Interviewer: The target is the bacterial RNA-binding protein KhpA: MENLESLLNYIIKELVETKDKVNVTYEVLDSNVTFKVSVAKGEMGKIIGKNGLTANAIRGVMQAAGVKDKLNVNVEFLD

The starting binder is a nanobody: EVQLVESGGGLVKPGGSLRLSCAASGFTISGNMLFWFRQAPGKEREFVSAIVFPDIIVYADSVKGRFTISRDNAKNSLYLQMNSLRAEDTAVYYCVTINKYPSFNNNYWGQGTLVTVSS

Predicted structure:
Amino acid sequence: MENLESLLNYIIKELVETKDKVNVTYEVLDSNVTFKVSVAKGEMGKIIGKNGLTANAIRGVMQAAGVKDKLNVNVEFLD
Amino acid sequence: EVQLVESGGGLVKPGGSLRLSCAASGFTISGNMLFWFRQAPGKEREFVSAIVFPDIIVYADSVKGRFTISRDNAKNSLYLQMNSLRAEDTAVYYCVTINKYPSFNNNYWGQGTLVTVSS
């Protein structure tokens, strides 16, 4: 969990300007992990991207990173 | 000004190999997250591989062991070496970058290069 959380934190912080407002939490149910991401007001668009494509890229990375730990990883962007 | 141009796609038989290239202009790839995505006919875009800051490399399970992502910072280019190709790998392959912007348009996609794996 800590490795996946650190990876997601790193990715999000590299995409936003106000890094100290980045918050990443997670919930675990069996092998399913859902990360919940919030950022400074007005910056979620940088994470979602045009047509949601940046968010999809982030989800792809996190899902792939979780396979080694046999986890199903989902990412929710809170706005 | 930001431009991504994919090349190297084509028709190949199962078991064959192709090397995709993505030439970037208008930004420096060394500071960005770099991705390959693909979209098969009638399917949603699917994650293939990424280089995440600084050099964390991730592969979709379906391509792990067969595909190799790499970059050449001097040539400002991203690559995907595809070996042991299967019919299921048939798709348009897209090079994607995510970079820092103050704006909401912080991802860029190339036009795609078609890979067809067929007997």
């Amino acid at each position: 969990m800590e490795n996946l959380e650190s990876l997601l934190n790193y990715i999000i912080k590299e995409l936003v300007e106000t890094k100290d407002k980045v918050n990443v939490t997670y919930e675990v149910l069996d092998s399913n992990v859902t990360f919940k991401v919030s950022v400074a007001k007005g910056e979620m668009g940088k994470i979602i991207g045009k047509n949601g494509l940046t968010a999809n890229a982030i989800r792809g990375v996190m899902q792939a990173a979780g396979v080694k730990d046999k986890l199903n990883v989902n990412v929710e962007f809170l706005d | 000004e930001v431009q991504l141009v994919e090349s190297g796609g084509g028709l190949v038989k199962p078991g064959g190999s192709l090397r995709l290239s993505c030439a970037a202009s208008g930004f420096t790839i060394s500071g960005n997250m770099l991705f390959w995505f693909r979209q098969a006919p009638g399917k949603e875009r699917e994650f293939v591989s990424a280089i995440v800051f600084p050099d964390i490399i991730v592969y979709a399970d379906s391509v792990k062991g067969r595909f190799t992502i790499s970059r050449d910072n001097a040539k400002n280019s991203l690559y995907l070496q595809m070996n042991s190709l299967r019919a299921e790998d048939t798709a348009v392959y897209y090079c994607v970058t995510i970079n820092k912007y103050p704006s909401f348009n912080n991802n860029y996609w190339g036009q795609g290069t078609l890979v067809t794996v067929s007997s």

Where do they meet?

Designer: On a mostly helical face of KhpA. Target residues I11, L15, A57, V61 and A64 offer a hydrophobic surface to the nanobody's CDR1 and CDR2 loops and its framework, while CDR3 reaches target K46, L53 and T54. Numbering runs sequentially along each chain, with no antibody scheme. All structures and binding effects here are computed, not measured.

Interviewer: The first trial pairs F104Y with N107T in CDR3. What happens?

Designer: Predicted affinity decreases relative to the start. Binder F104 only grazes target G45, K46 and K50, whereas binder N107 rests against target L53 and hydrogen-bonds to T54. The variant has no reliable pose, and the effects of the two swaps cannot be separated.

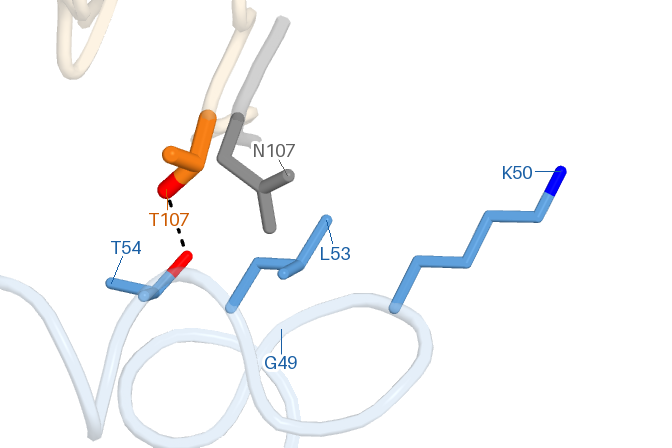
N107T near target G49, K50, L53 and T54, with the old side chain gray, the new one orange and target residues blue. Throughout, dashed lines are the polar contacts of just the one model drawn; the text goes by what most predictions agree on, which may be fewer bonds.

Interviewer: What about Y101R, in the same loop?

Designer: Predicted affinity is essentially unchanged, so the start stays the best design so far. The tyrosine brushes target K46, and the arginine finds no lasting partner. Binder P102 gains contact with target V16, E17 and K46 while binder F53 loses target E14, with no net benefit.

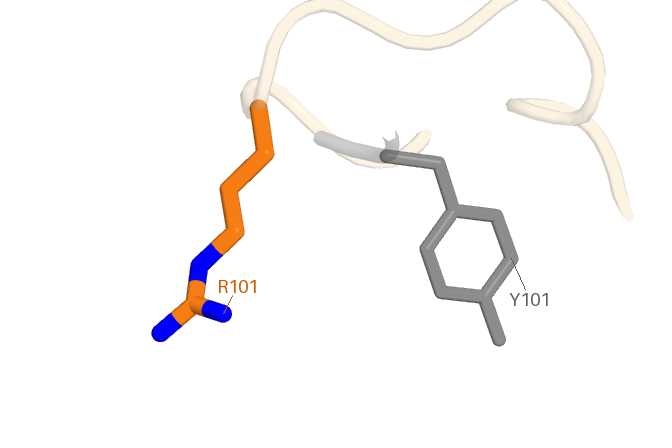
Y101R, with the old binder laid onto the new pose and no target residue close enough to draw.

Interviewer: And I98Y together with F104S, both in CDR3?

Designer: The pair is predicted to destabilize the complex greatly. Binder I98 sits against target T54, where a tyrosine may be too bulky, and serine removes the ring that skims target G45, K46 and K50. The variant cannot be placed with confidence, and either swap could be responsible.

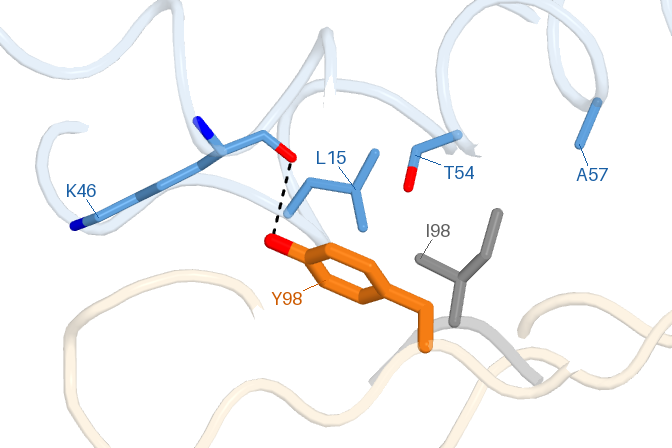
I98Y with target L15, K46, T54 and A57.

Interviewer: How does N105W fare?

Designer: Predicted affinity decreases sharply. This CDR3 asparagine only brushes target K50, so there is little direct contact to lose. Perhaps the loop cannot accommodate a large indole ring, though there is no dependable pose to confirm that.

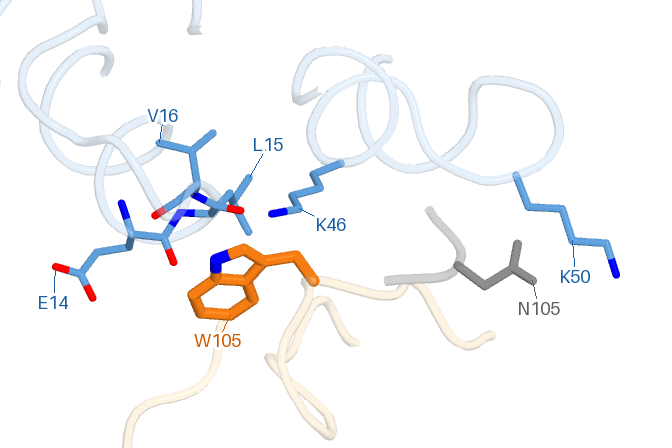
N105W laid onto the earlier design's pose, with target E14, L15, V16, K46 and K50.

Interviewer: What does F35S do in CDR1?

Designer: It is predicted to destabilize the complex. The phenylalanine covers target A57 and V61. A small, polar serine would probably leave that hydrophobic patch poorly covered, although the variant's placement is uncertain.

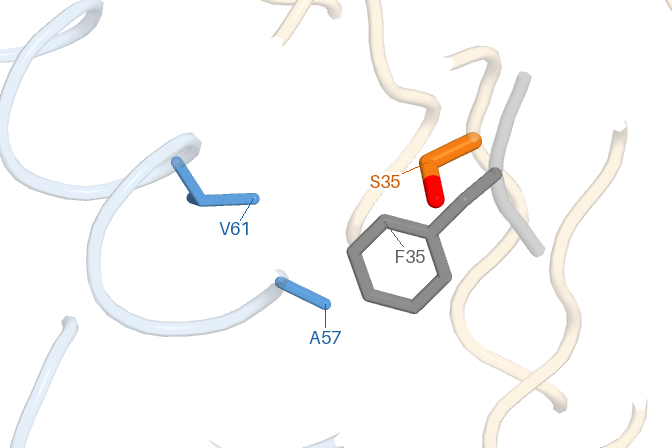
F35S beside target A57 and V61.

Interviewer: And A50K in CDR2?

Designer: There is a large decrease in predicted affinity. The alanine lies just within reach of target V61. No clear pose emerges for lysine, but a long, charged side chain plausibly lacks both room and a polar partner against this nonpolar surface.

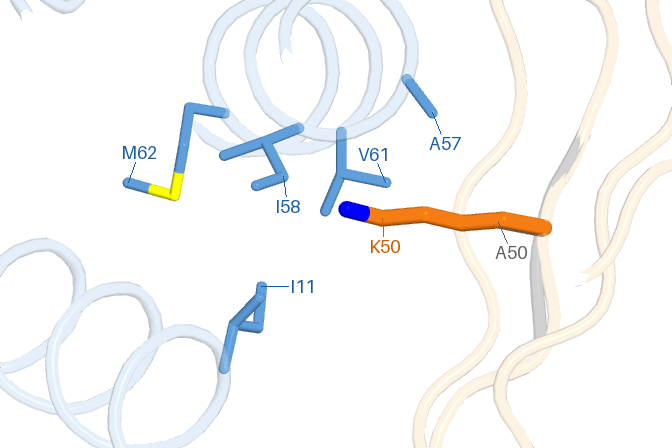
A50K laid onto the earlier design's pose, with target I11, A57, I58, V61 and M62.

Interviewer: Back in CDR3, what comes of S103E?

Designer: Predicted affinity decreases. The serine makes only glancing contact with target K46. A glutamate might seem a natural partner for that lysine, but the variant has no trustworthy pose, and the contacts leave the loss unexplained.

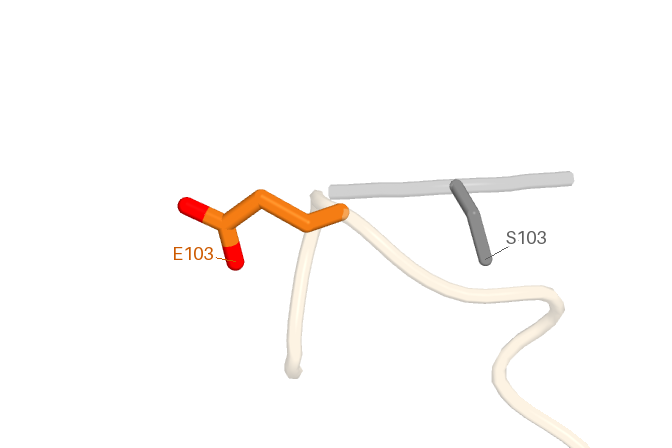
S103E, with no target residue close enough to draw.

Interviewer: And S103D at the same position?

Designer: Predicted affinity increases, and this becomes the best design so far. Aspartate makes no steady contact with the target, even with K46, so no salt bridge explains the gain. Since glutamate carries the same charge, the shorter side chain may matter through its effect on loop shape.

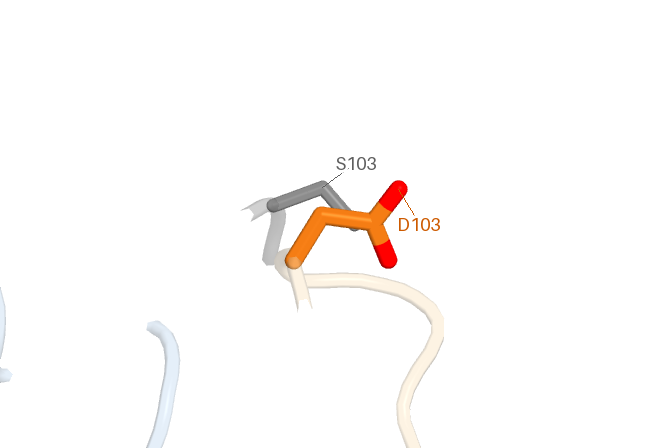
S103D, with no target residue near enough to show.

Interviewer: With D103 in place, what does F53G do in CDR2?

Designer: It is predicted to stabilize the complex greatly, and it is carried forward. Binder F53 lies against target Y10 and E14, and its backbone hydrogen-bonds to Y10, which glycine hardly reaches. However, binder I56 now meets target Y10 and binder M33 meets target E14, although binder V52 loses target V61. Removing the ring may let the neighbouring residues settle more favorably.

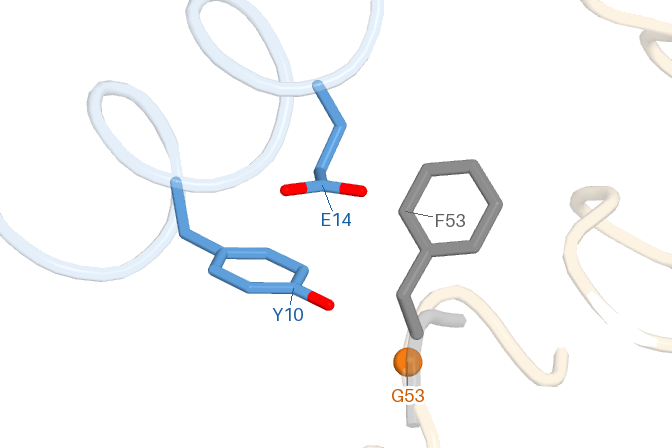
F53G beside target Y10 and E14.

Interviewer: How about V58D, also in CDR2?

Designer: Predicted affinity decreases steeply against the new best design so far. Valine nestles against target V61, while aspartate only skims V61, A64 and A65. The likely cost is lost packing, plus a charge beside side chains that cannot compensate for it.

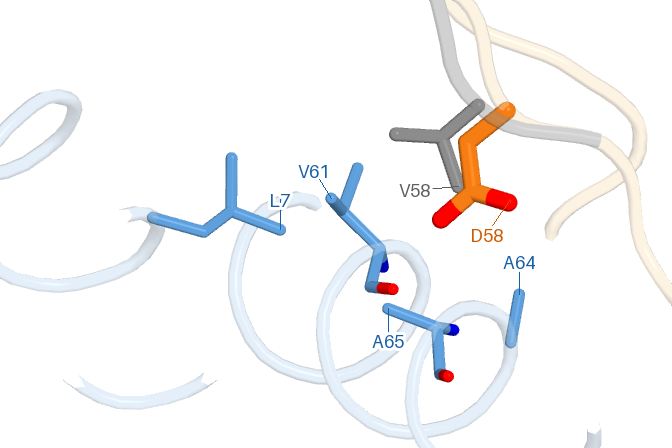
V58D with target L7, V61, A64 and A65.

Interviewer: What is the outcome for F35W?

Designer: The swap is predicted to destabilize the complex severely. Tryptophan contacts target A57 and V61 just as phenylalanine does, so the contacts alone give no reason. Taken with the serine result, it suggests a hydrophobic space sized for phenylalanine.

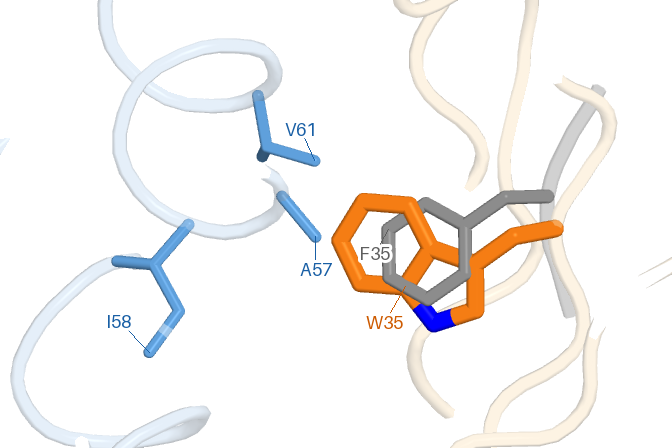
F35W with target A57, I58 and V61.

Interviewer: Suppose G53Y and N105W come together?

Designer: A large decrease in predicted affinity follows. Binder G53 lightly touches target Y10, binder N105 now has no stable contact, and the variant's pose is unresolved. Both swaps add bulk where earlier trials favor a smaller residue, but this trial cannot divide the loss between them.

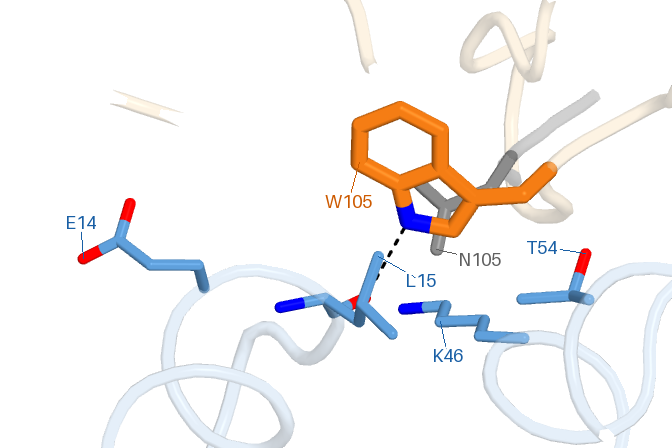
N105W with target E14, L15, K46 and T54.

Interviewer: What about M33N in CDR1?

Designer: Predicted affinity decreases greatly. Methionine stretches across target I11, E14 and L15. The shorter, polar asparagine probably cannot replace that flexible hydrophobic contact, though its own position is uncertain.

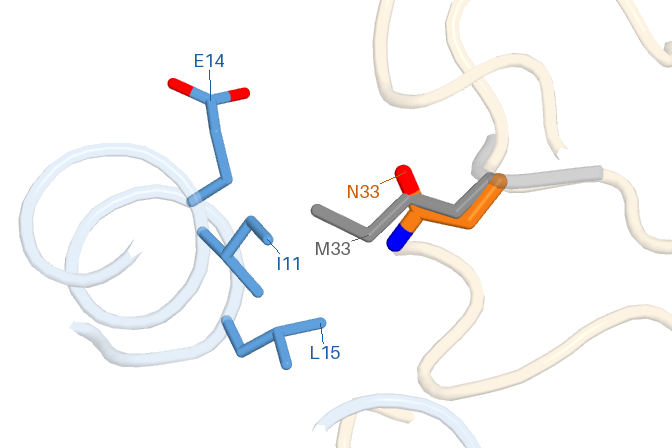
M33N laid onto the earlier design's pose, with target I11, E14 and L15.

Interviewer: And N99L combined with Y101R in CDR3?

Designer: Together they are predicted to stabilize the complex, and both join the best design so far. Neither old residue holds a steady contact here, while the new leucine grazes target L15 and the arginine grazes target K46. Binder K100 moves its salt bridge from target E14 to E17, and both it and binder M33 stop packing against E14. The gain may come from a shift in the loop. Y101R alone is neutral in the starting design, but N99L is never tested alone, so the credit belongs to the pair.

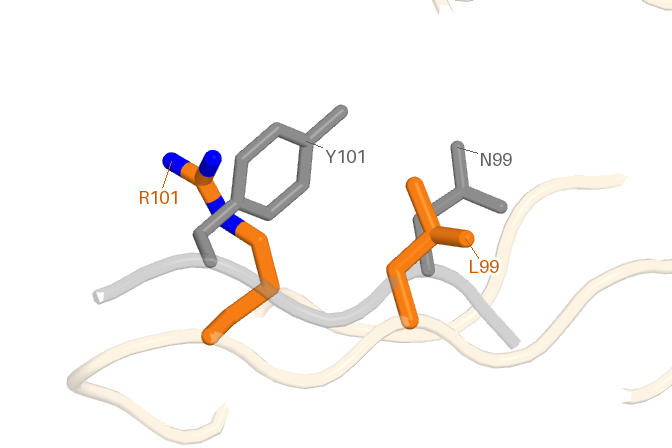
Y101R and N99L, with no target residue close enough to draw.

Interviewer: From there, what does N106D do?

Designer: It is predicted to destabilize the complex strongly. This CDR3 asparagine hydrogen-bonds to target T54 and the backbone of K46, and aspartate keeps neither bond. It is similar in size but lacks the amide's hydrogen-bond donor, which probably matters here. Binder N105 picks up bonds to the backbone of target L15 and K46, but packing against L15 and the salt bridge to target E17 are lost.

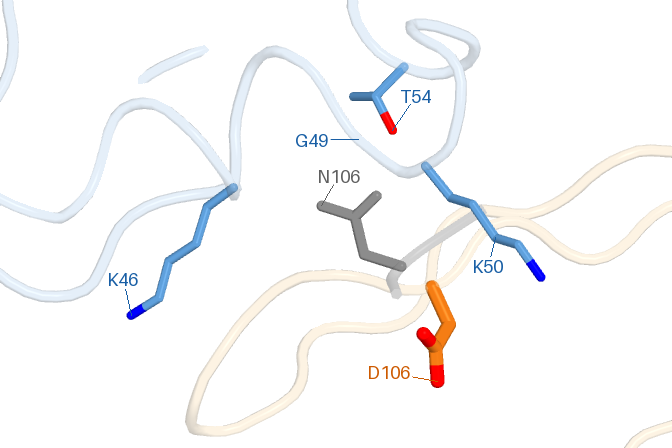
N106D with target K46, G49, K50 and T54.

Interviewer: How do V52W and V58L do together in CDR2?

Designer: Predicted affinity decreases by a wide margin. Binder V52 contacts target I11, and tryptophan extends that to L7, Y10 and V61. Leucine keeps the partners of binder V58, now target V61, A64 and A65, while binder I56 loses target Y10. The added bulk may crowd the interface despite touching more of it, though neither swap is isolated.

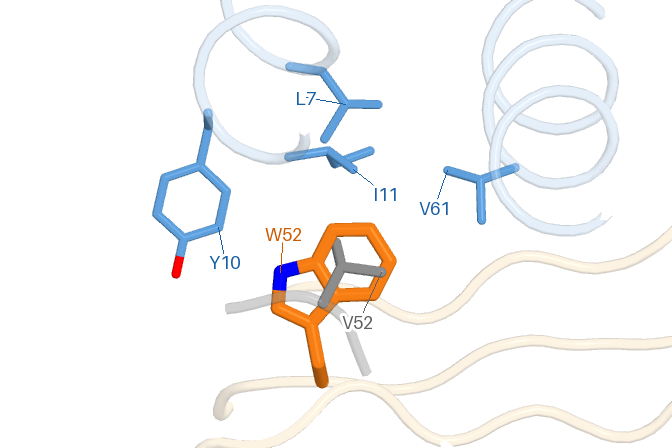
V52W with target L7, Y10, I11 and V61.

Interviewer: What about N106P with N107T?

Designer: This pair is predicted to destabilize the complex greatly. Proline loses the hydrogen bonds to target K46 and T54. Threonine keeps a bond to target T54 and leans on L53, but lacks the one binder N107 now makes to the backbone of target K50. Other contacts rearrange too, with binder K100 returning from target E17 to E14. The result fits a need for N106, although threonine may contribute.

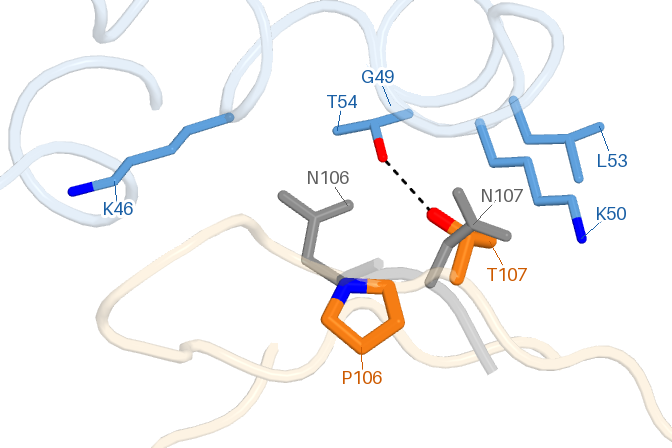
N107T and N106P with target K46, G49, K50, L53 and T54.

Interviewer: And V52S?

Designer: Predicted affinity decreases sharply. Serine gives up the valine's packing against target I11 and only brushes Y10. Binder I56 gains target L7 and binder K100 packs against target E17, but these apparently cannot replace the lost hydrophobic contact.

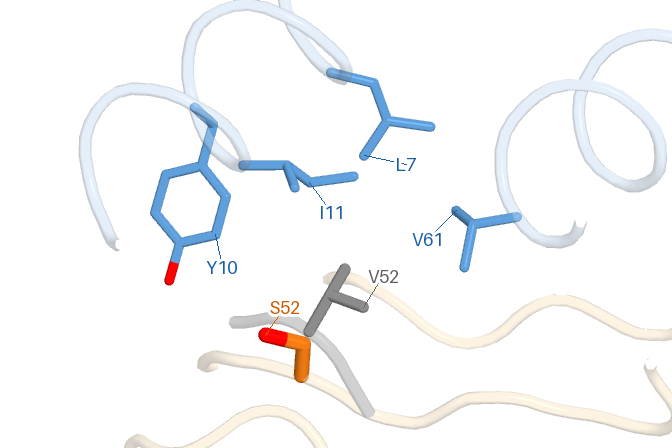
V52S with target L7, Y10, I11 and V61.

Interviewer: Which design is best overall?

Designer: The one carrying F53G, N99L, Y101R and S103D. Its predicted affinity is far higher than the start's, and its interface is modelled with confidence.

Its sequence is: EVQLVESGGGLVKPGGSLRLSCAASGFTISGNMLFWFRQAPGKEREFVSAIVGPDIIVYADSVKGRFTISRDNAKNSLYLQMNSLRAEDTAVYYCVTILKRPDFNNNYWGQGTLVTVSS

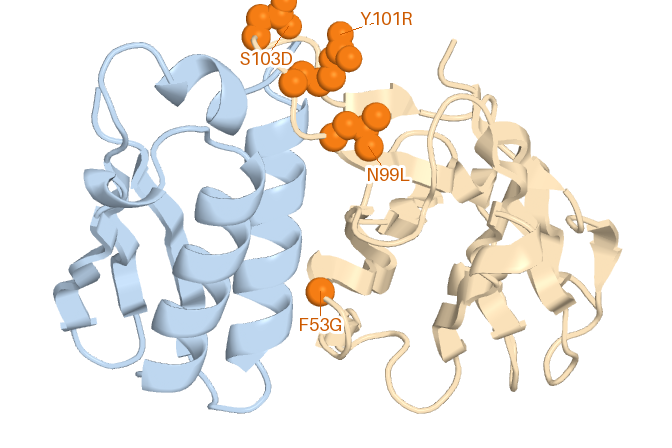
The whole final complex, with the target pale blue, the binder pale orange and the side chains that differ from the start as orange spheres.

Interviewer: So what does this target want from a binder?

Designer: The predictions favor closely sized hydrophobic side chains against its helices: binder M33 on target I11 and L15, binder F35 on target A57 and V61, binder V52 on target I11, and binder V58 on target V61, A64 and A65. Binder I56 and I98 and framework F37, F47 and W109 extend that surface, though no trial isolates them.

In CDR3, they favor asparagine at 106, bonding to target T54 and the backbone of K46. The best design also has binder N107 bonding to target T54 and the backbone of K50, binder F104 lying against target G45, G49 and K50, and binder K100 pairing with target E17. Positions with little direct contact matter as well, with a preference for glycine at 53, aspartate at 103, and leucine at 99 together with arginine at 101.

They disfavor small polar residues at binder positions 33, 35 and 52, lysine at 50, aspartate at 58 or 106, glutamate at 103, and tryptophan at 35 or 105.